Biochemist: The target is the S1 motif domain of small ribosomal subunit protein bS1 from Staphylococcus aureus, and the binder is an antibody Fv.

Target: GDVIDGKVARLTQFGAFIDIGGVDGLVHVSELSHEHVQTPEEVVSIGQDVKVKIKSIDRDTERISLSIK

Starting design: VH: QVQLQESGPGLVKPSQTLSLTCSFSGFSKDNTLHTYGWIRQPSGKGLEWLAHIDIVDSPTYNPSLKSRLTISKDTSKNQVSLKITSVTAADTAVYFCAHLDLFRPAFDYWGQGTLVTVSS VL: DIQMTQSTSSLSASVGDRVTITCRASQSIEDSLNWYQQKPGKAVKLLIYYASKLQSGVPSRFSGSGSGTDYTLTISSLQQEDFATYFCQQRDSPTLTFGQGTKLEIK

Modelled complex:
């Protein structure tokens, strides 16, 4: 839940993968901004430093959902 | 267990609207990234992606069919629906509902499909 | 749109054979390719994602390889339950597209 530092590693049509210290989490396109965003490129770029919150961790699949909001 | 099940009319007359429903269950409630989509397959032919809808009900459509498609989701009923307007014989196909895993990304779970025939 | 071509629509093989199914993209897709198995009357099954990664629960006799525009699915020792149609699917562009399928028939 805490705000942590990350770096945009990859962009897909579904969102941005953020490197948060050796692991990647996904910021869904709906979590990139409070305003509607069609593509991640509208608000972030690969290599950009960002602050994110952890929304959820699926421990069985080790998948991390993040938010920039 | 993850399950998806399509429901449709079986037979639709040309020019009418085809309505399909997919019931889904067994997906983790803690993971909010569930995306669901529709894919179709005409008899003896390949698969064609139609649409998908994300957790905030934002749709994405196959551009070649976009003007005729509407996808919607009712989370309270665990259902995703697709409408196709102005159907013709070319819309005769088996219609599949599938879960789109955004981390791969890939359609990791599919329903069994439901046949829709467009005929007079 | 990125077109996916499976040049072989049908192929026959015997149990125990090594089988290779090919898929070509109309442009480089940087390993953004999935393989699916379709059996009559059953839900479609994801086999391989990201060109070469094996989906959980899929037998290790299935493998994927390739790069750029040319990709292959290999079944190292064909089993009777592998009778199915196999589809590749690219996910490098917003419009998701599938190959037309390769039907594998077991003699």
């Amino acid at each position: 839940g805490d705000v942590i530092d990350g770096k945009v590693a990859r962009l897909t049509q579904f969102g941005a993968f953020i490197d948060i210290g050796g692991v990647d989490g996904l910021v869904h396109v709906s979590e990139l901004s409070h305003e509607h965003v069609q593509t991640p490129e509208e608000v972030v770029s690969i290599g950009q430093d960002v602050k994110v919150k952890i929304k959820s961790i699926d421990r069985d699949t080790e998948r991390i959902s993040l938010s920039i909001k | 267990q993850v399950q998806l099940q399509e429901s449709g009319p079986g037979l639709v007359k040309p020019s009418q609207t085809l309505s399909l429903t997919c019931s889904f269950s067994g997906f983790s409630k803690d993971n909010t990234l569930h995306t669901y989509g529709w894919i179709r397959q005409p008899s003896g032919k390949g698969l064609e992606w139609l649409a998908h809808i994300d957790i905030v009900d934002s749709p994405t459509y196959n551009p070649s069919l976009k003007s005729r498609l509407t996808i919607s989701k009712d989370t309270s009923k665990n259902q995703v629906s697709l409408k196709i307007t102005s159907v013709t014989a070319a819309d005769t196909a088996v219609y599949f509902c599938a879960h789109l895993d955004l981390f791969r990304p890939a359609f990791d779970y599919w329903g069994q499909g439901t046949l829709v025939t467009v005929s007079s | 749109d990125i077109q996916m071509t499976q040049s072989t629509s049908s192929l026959s093989a015997s149990v125990g054979d090594r089988v290779t199914i090919t898929c070509r993209a109309s442009q480089s897709i940087e390993d953004s390719l999935n393989w699916y198995q379709q059996k009559p009357g059953k839900a479609v099954k994801l086999l391989i994602y990201y060109a070469s990664k094996l989906q959980s629960g899929v037998p290790s006799r299935f493998s994927g390889s390739g790069s750029g525009t040319d990709y292959t699915l290999t079944i190292s020792s064909l089993q009777q339950e592998d009778f199915a149609t196999y589809f590749c699917q690219q996910r490098d562009s917003p419009t998701l597209t599938f190959g037309q399928g390769t039907k594998l028939e077991i003699k």

What is the site like?

Structural biologist: It spans strands and loops, mixing hydrophobic target residues such as Phe14, Leu26 and Ile64 with charged ones such as Arg10, Asp58 and Arg63. H: and L: mark the binder's heavy and light chains, target residues have no prefix, and each chain is numbered sequentially. All structures and changes in binding here are computed, not measured.

Biochemist: The starting design has no reliable pose to read contacts from. How does H:p.Arg104Asp/L:p.Pro94Thr compare with it in affinity?

Structural biologist: It is predicted to fall short. Its pose is also uncertain, so contacts offer no explanation, and neither substitution can be blamed alone.

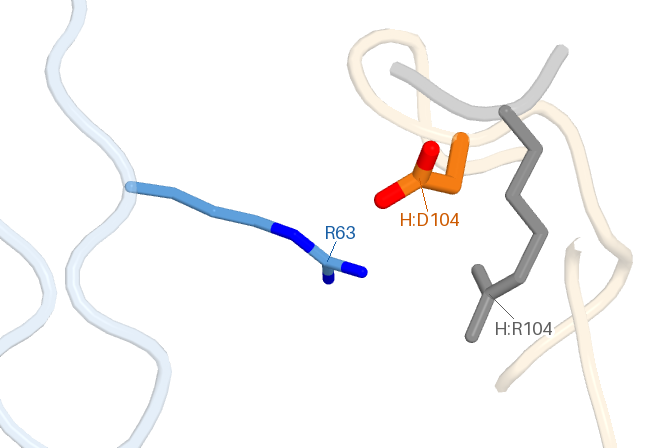
H:p.Arg104Asp near target Arg63, with the old side chain gray, the new one orange and the target residue blue. Here and below, any dashes link polar atoms that lie close in one sampled model; a bond that most other predictions lack is treated as absent in the text.

Biochemist: Is L:p.Ser32Asp, in CDR-L1 of that same starting design, predicted to be the better binder?

Structural biologist: Yes, and it becomes the current lead. The complex now has a defined pose, though the aspartate makes no consistent target contact. Attraction to the site's arginines might contribute.

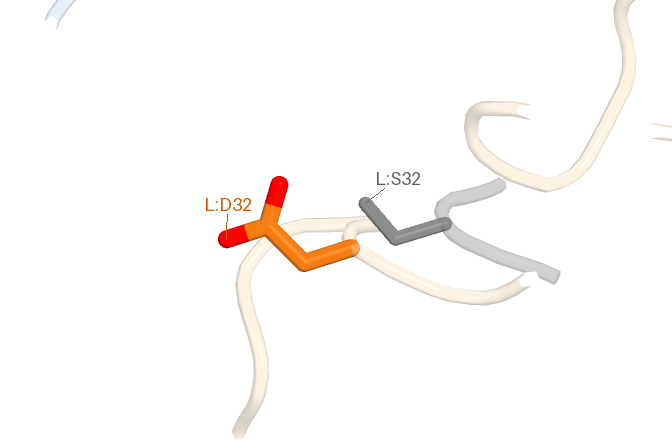
L:p.Ser32Asp, with no target residue close enough to draw.

Biochemist: Consider H:p.Asp101Ser in CDR-H3, where the aspartate forms a salt bridge with target Arg63. Does it raise, lower or preserve binding?

Structural biologist: It lowers predicted binding sharply, leaving no dependable pose. Neutral serine cannot replace the charge pair, which probably anchors the loop.

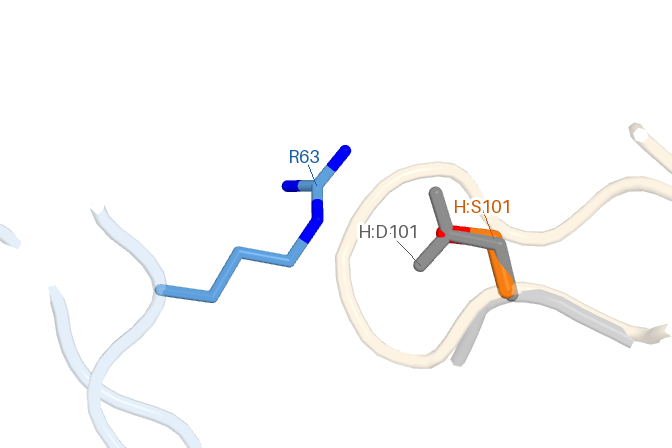
H:p.Asp101Ser laid onto the earlier design's pose, with target Arg63.

Biochemist: L:Pro94 in CDR-L3 just grazes target Gln13. True or false: L:p.Pro94Lys would favor binding.

Structural biologist: False; it is predicted to disfavor binding strongly, and the binder cannot be placed with confidence. Proline's rigid ring may matter more for loop shape than for direct contact.

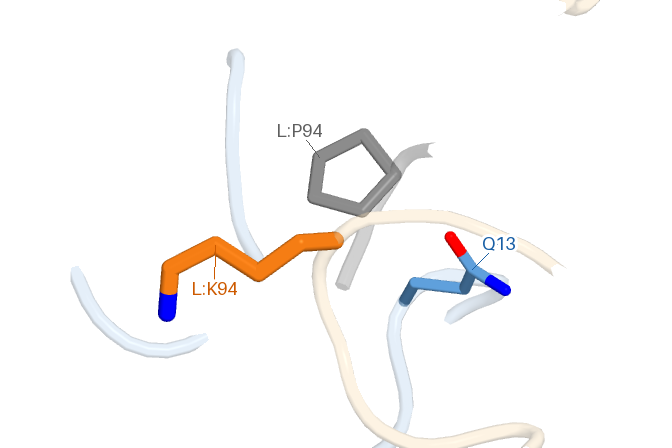
L:p.Pro94Lys beside target Gln13.

Biochemist: H:Asp30 in CDR-H1 has a backbone hydrogen bond with target Ser56. Does H:p.Asp30Val weaken binding?

Structural biologist: No, it strengthens modelled binding and joins the current lead. Valine rests against target Asp58, plausibly a better neighbor for it than another negative charge.

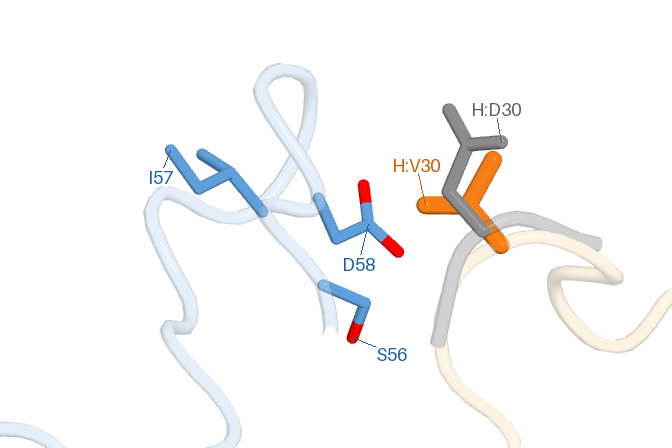
H:p.Asp30Val with target Ser56, Ile57 and Asp58.

Biochemist: Explain what H:p.Asp54Tyr does in CDR-H2, where the aspartate lies against target His28.

Structural biologist: It greatly impairs predicted binding. Tyrosine still meets His28, while H:Leu102 gains contact with target Leu26 and L:Leu96 with Phe14. However, H:Leu33 loses target His28, H:Val56 loses Ser30, and H:Phe103 loses Ile64. The bulky ring seems to shift the interface unfavorably.

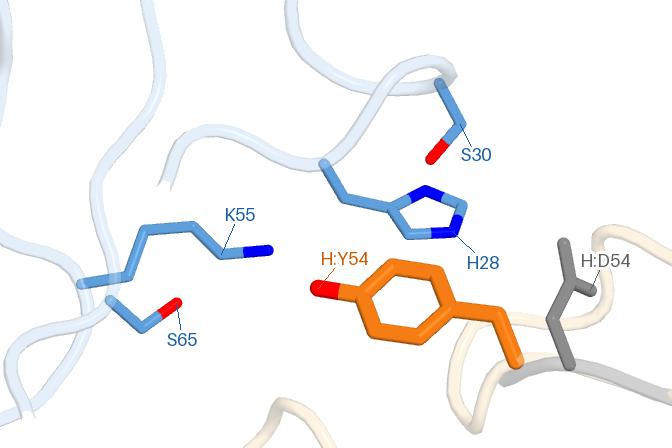
H:p.Asp54Tyr with target His28, Ser30, Lys55 and Ser65.

Biochemist: H:Phe103 in CDR-H3 nestles among target Phe17, Leu26, Arg63 and Ile64. How does H:p.Phe103Glu compare with the current lead?

Structural biologist: Its computed affinity falls far short, and no clear pose emerges. Burying a carboxylate in this largely hydrophobic patch is probably costly, even beside an arginine.

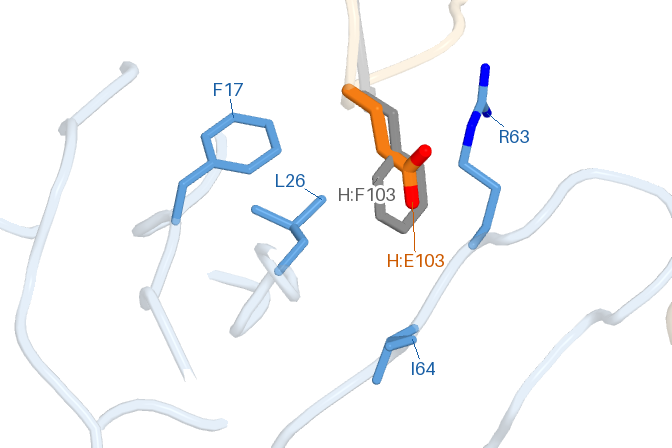
H:p.Phe103Glu laid onto the earlier design's pose, with target Phe17, Leu26, Arg63 and Ile64.

Biochemist: L:Leu96 in CDR-L3 only brushes target Gln13. Is the L:p.Leu96Trp variant the better binder?

Structural biologist: No, it is predicted to be much worse, with an unresolved pose. This position usually lies near the heavy chain, where tryptophan may crowd the binding loops.

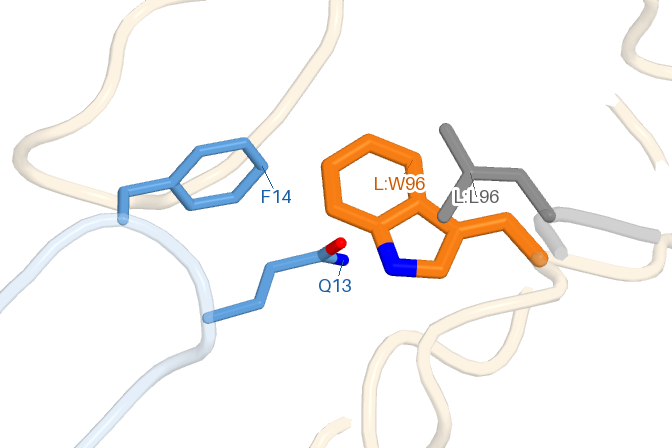
L:p.Leu96Trp near target Gln13 and Phe14.

Biochemist: Consider H:p.Ile55His in CDR-H2, where isoleucine hardly reaches target His28. Does binding rise, fall or hold?

Structural biologist: It is predicted to rise, making this the current lead. The histidine packs against His28 and L:Tyr50 gains target Arg10, although H:Asp54 and H:Val56 release target His28 and Ser30. Closer contact between the two rings may explain the gain.

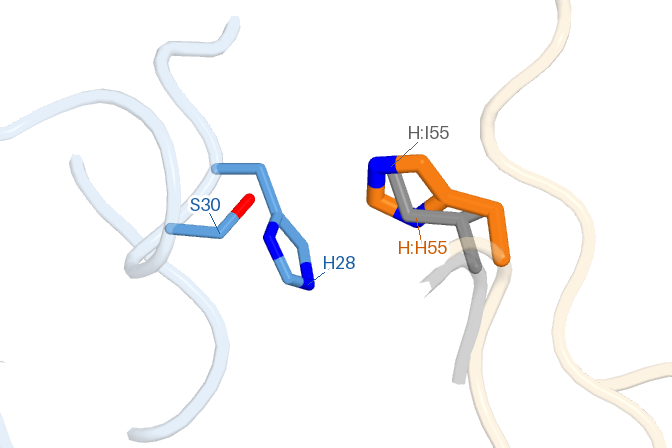
H:p.Ile55His with target His28 and Ser30.

Biochemist: H:Phe103 now contacts target Leu26, Arg63 and Ile64. True or false: H:p.Phe103Asp would favor binding.

Structural biologist: False; expected binding drops steeply, and the pose becomes unreliable. Like glutamate, aspartate brings charge where a broad nonpolar surface seems necessary.

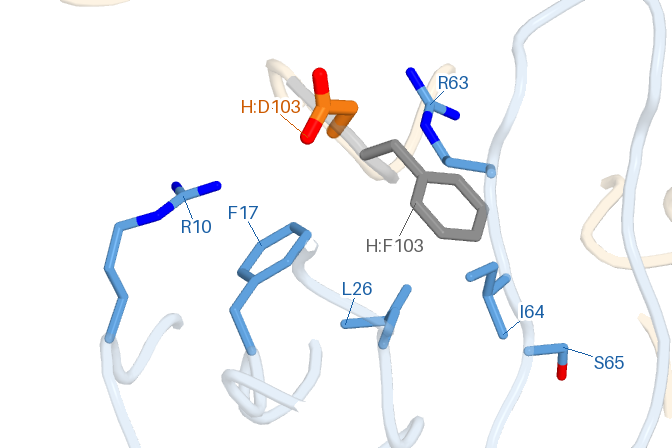
H:p.Phe103Asp among target Phe17, Leu26, Arg63 and Ile64.

Biochemist: At that same patch, does H:p.Phe103Leu weaken binding?

Structural biologist: Yes, severely in the prediction, again without a trustworthy pose. Hydrophobicity alone appears insufficient, so the ring's size and flatness probably matter.

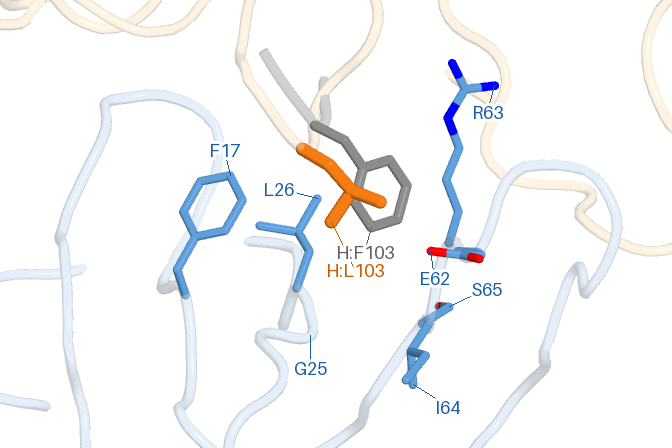
H:p.Phe103Leu among target Phe17, Leu26, Arg63 and Ile64.

Biochemist: L:Pro94 still skims target Gln13. Explain what L:p.Pro94Ser does.

Structural biologist: It impairs modelled binding. Serine touches Gln13 just as lightly, but L:Arg91 loses its backbone hydrogen bond to that residue. This again suggests that proline holds CDR-L3 in shape.

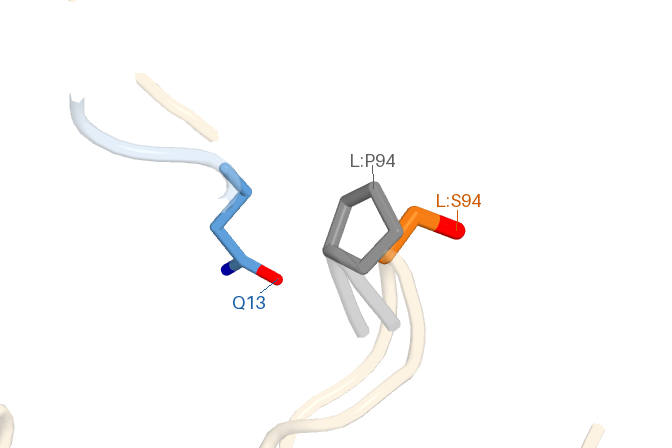
L:p.Pro94Ser beside target Gln13.

Biochemist: H:His55 leans on target His28, and H:Arg104 sits near the like charge of target Arg63. How does H:p.His55Thr/H:p.Arg104Tyr compare with the current lead?

Structural biologist: It falls short in predicted affinity. Threonine scarcely meets His28, and tyrosine only grazes target Arg10 and Arg63. H:Asp54, H:Val56 and H:Phe103 regain target His28, Ser30 and Phe17, respectively, but H:Pro105 loses Thr12, L:Tyr50 loses Arg10, and L:Arg91 loses its bond to Gln13. These losses may outweigh any relief of repulsion, though the substitutions cannot be judged separately.

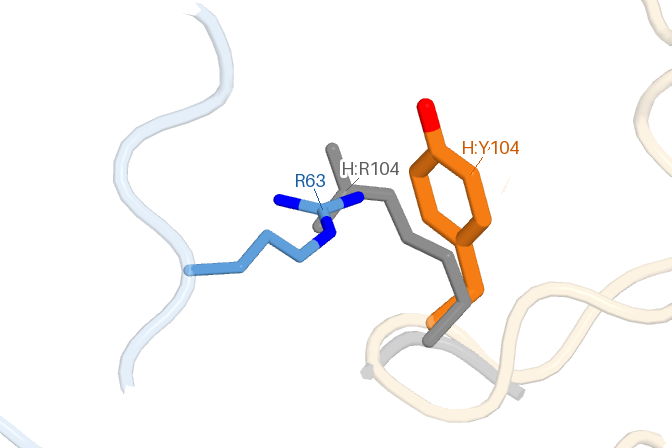
H:p.Arg104Tyr near target Arg63.

Biochemist: H:Leu33 in CDR-H1 rests on target Leu26. Is H:p.Leu33Phe predicted to bind better?

Structural biologist: No, it is predicted worse. Phenylalanine reaches target Leu26, His28 and Ser65, so the contacts do not explain the decline.

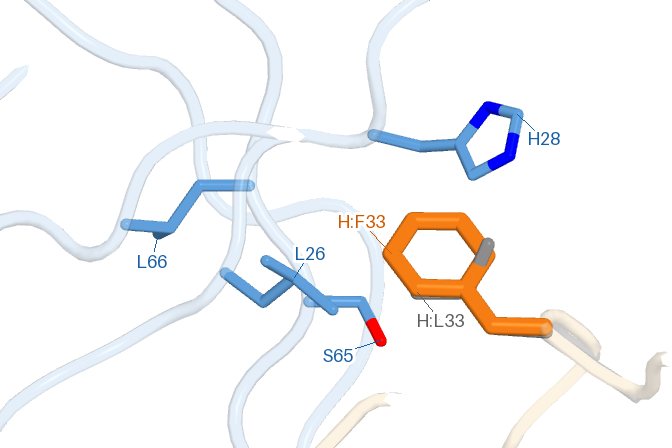
H:p.Leu33Phe with target Leu26, His28, Ser65 and Leu66.

Biochemist: Consider H:p.His55Tyr/L:p.Ile29Val. The histidine contacts target His28, while the CDR-L1 isoleucine has no persistent target contact. Does the pair raise, lower or preserve binding?

Structural biologist: It lowers computed binding. Tyrosine keeps His28 and adds hydrogen bonds to target Ser30 and Glu31, valine makes no lasting contact, and L:Arg91 loses its bond to target Gln13. That loss may matter, but either substitution could be responsible.

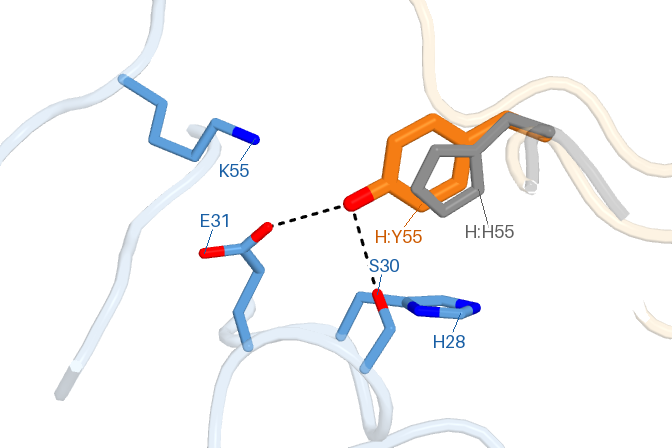
H:p.His55Tyr with target His28, Ser30, Glu31 and Lys55.

Biochemist: H:Asn31 in CDR-H1 lightly touches target Ser56, Asp58 and Arg63. L:Arg91 in CDR-L3 bonds to target Gln13 but lies near positively charged Arg10. Does H:p.Asn31Leu/L:p.Arg91Thr weaken binding?

Structural biologist: No, it strengthens predicted binding and becomes the current lead. Leucine packs against Asp58 and Arg63, and threonine keeps the backbone hydrogen bond to Gln13. H:Arg104 gains a backbone hydrogen bond to Arg10, while H:Pro105 leaves target Thr12. Better packing, reduced repulsion or both could account for it.

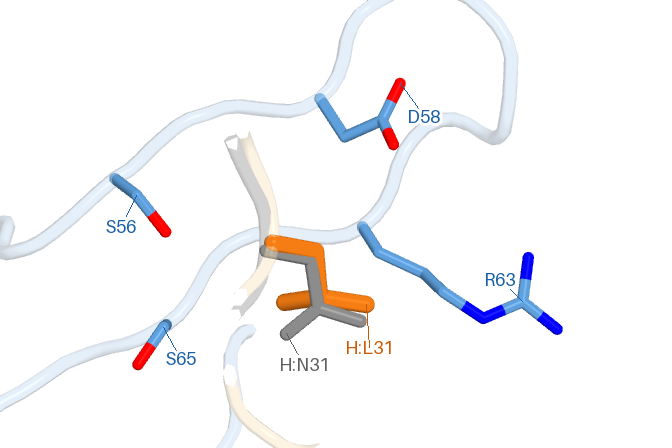
H:p.Asn31Leu with target Ser56, Asp58, Arg63 and Ser65.

Biochemist: Which design comes out best overall?

Structural biologist: The one carrying H:p.Asp30Val/H:p.Asn31Leu/H:p.Ile55His/L:p.Ser32Asp/L:p.Arg91Thr. It is predicted to bind far better than the start, with a confidently modelled interface.

Its sequence: VH: QVQLQESGPGLVKPSQTLSLTCSFSGFSKVLTLHTYGWIRQPSGKGLEWLAHIDHVDSPTYNPSLKSRLTISKDTSKNQVSLKITSVTAADTAVYFCAHLDLFRPAFDYWGQGTLVTVSS VL: DIQMTQSTSSLSASVGDRVTITCRASQSIEDDLNWYQQKPGKAVKLLIYYASKLQSGVPSRFSGSGSGTDYTLTISSLQQEDFATYFCQQTDSPTLTFGQGTKLEIK

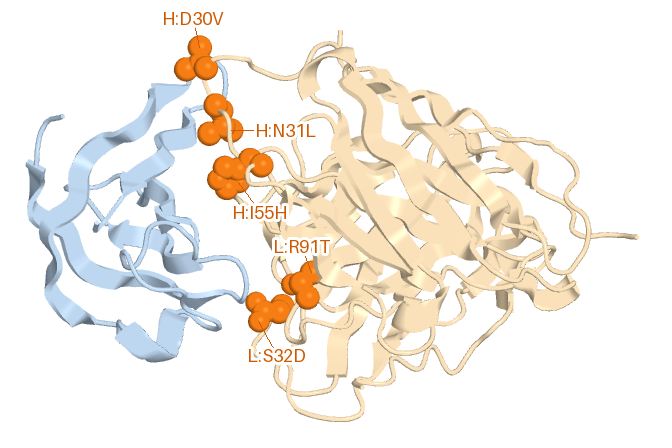
The whole final complex, with the target pale blue, the binder pale orange and side chains that differ from the start as orange spheres.

Biochemist: What does this target want from a binder?

Structural biologist: The predictions favor a CDR-H3 core with aromatic H:Phe103 against target Leu26, Arg63 and Ile64, and acidic H:Asp101 paired with Arg63. Nonpolar H:Leu100, H:Leu102 and H:Pro105 cover target Phe14, although no variant tests them.

Around that core, they favor aliphatic H:Val30 and H:Leu31 by target Asp58, with H:Leu33 and H:His55 against target His28. In the final model, acidic L:Asp32 forms a salt bridge with target Arg10 and L:Tyr50 lies against it, while L:Thr91 and L:Ser93 make backbone hydrogen bonds to target Gln13.

They disfavor acids or leucine in place of H:Phe103, removing the charge of H:Asp101, replacing L:Pro94, and putting large aromatics at H:Leu33, H:Asp54 or L:Leu96. Extra contacts alone do not ensure better predicted binding.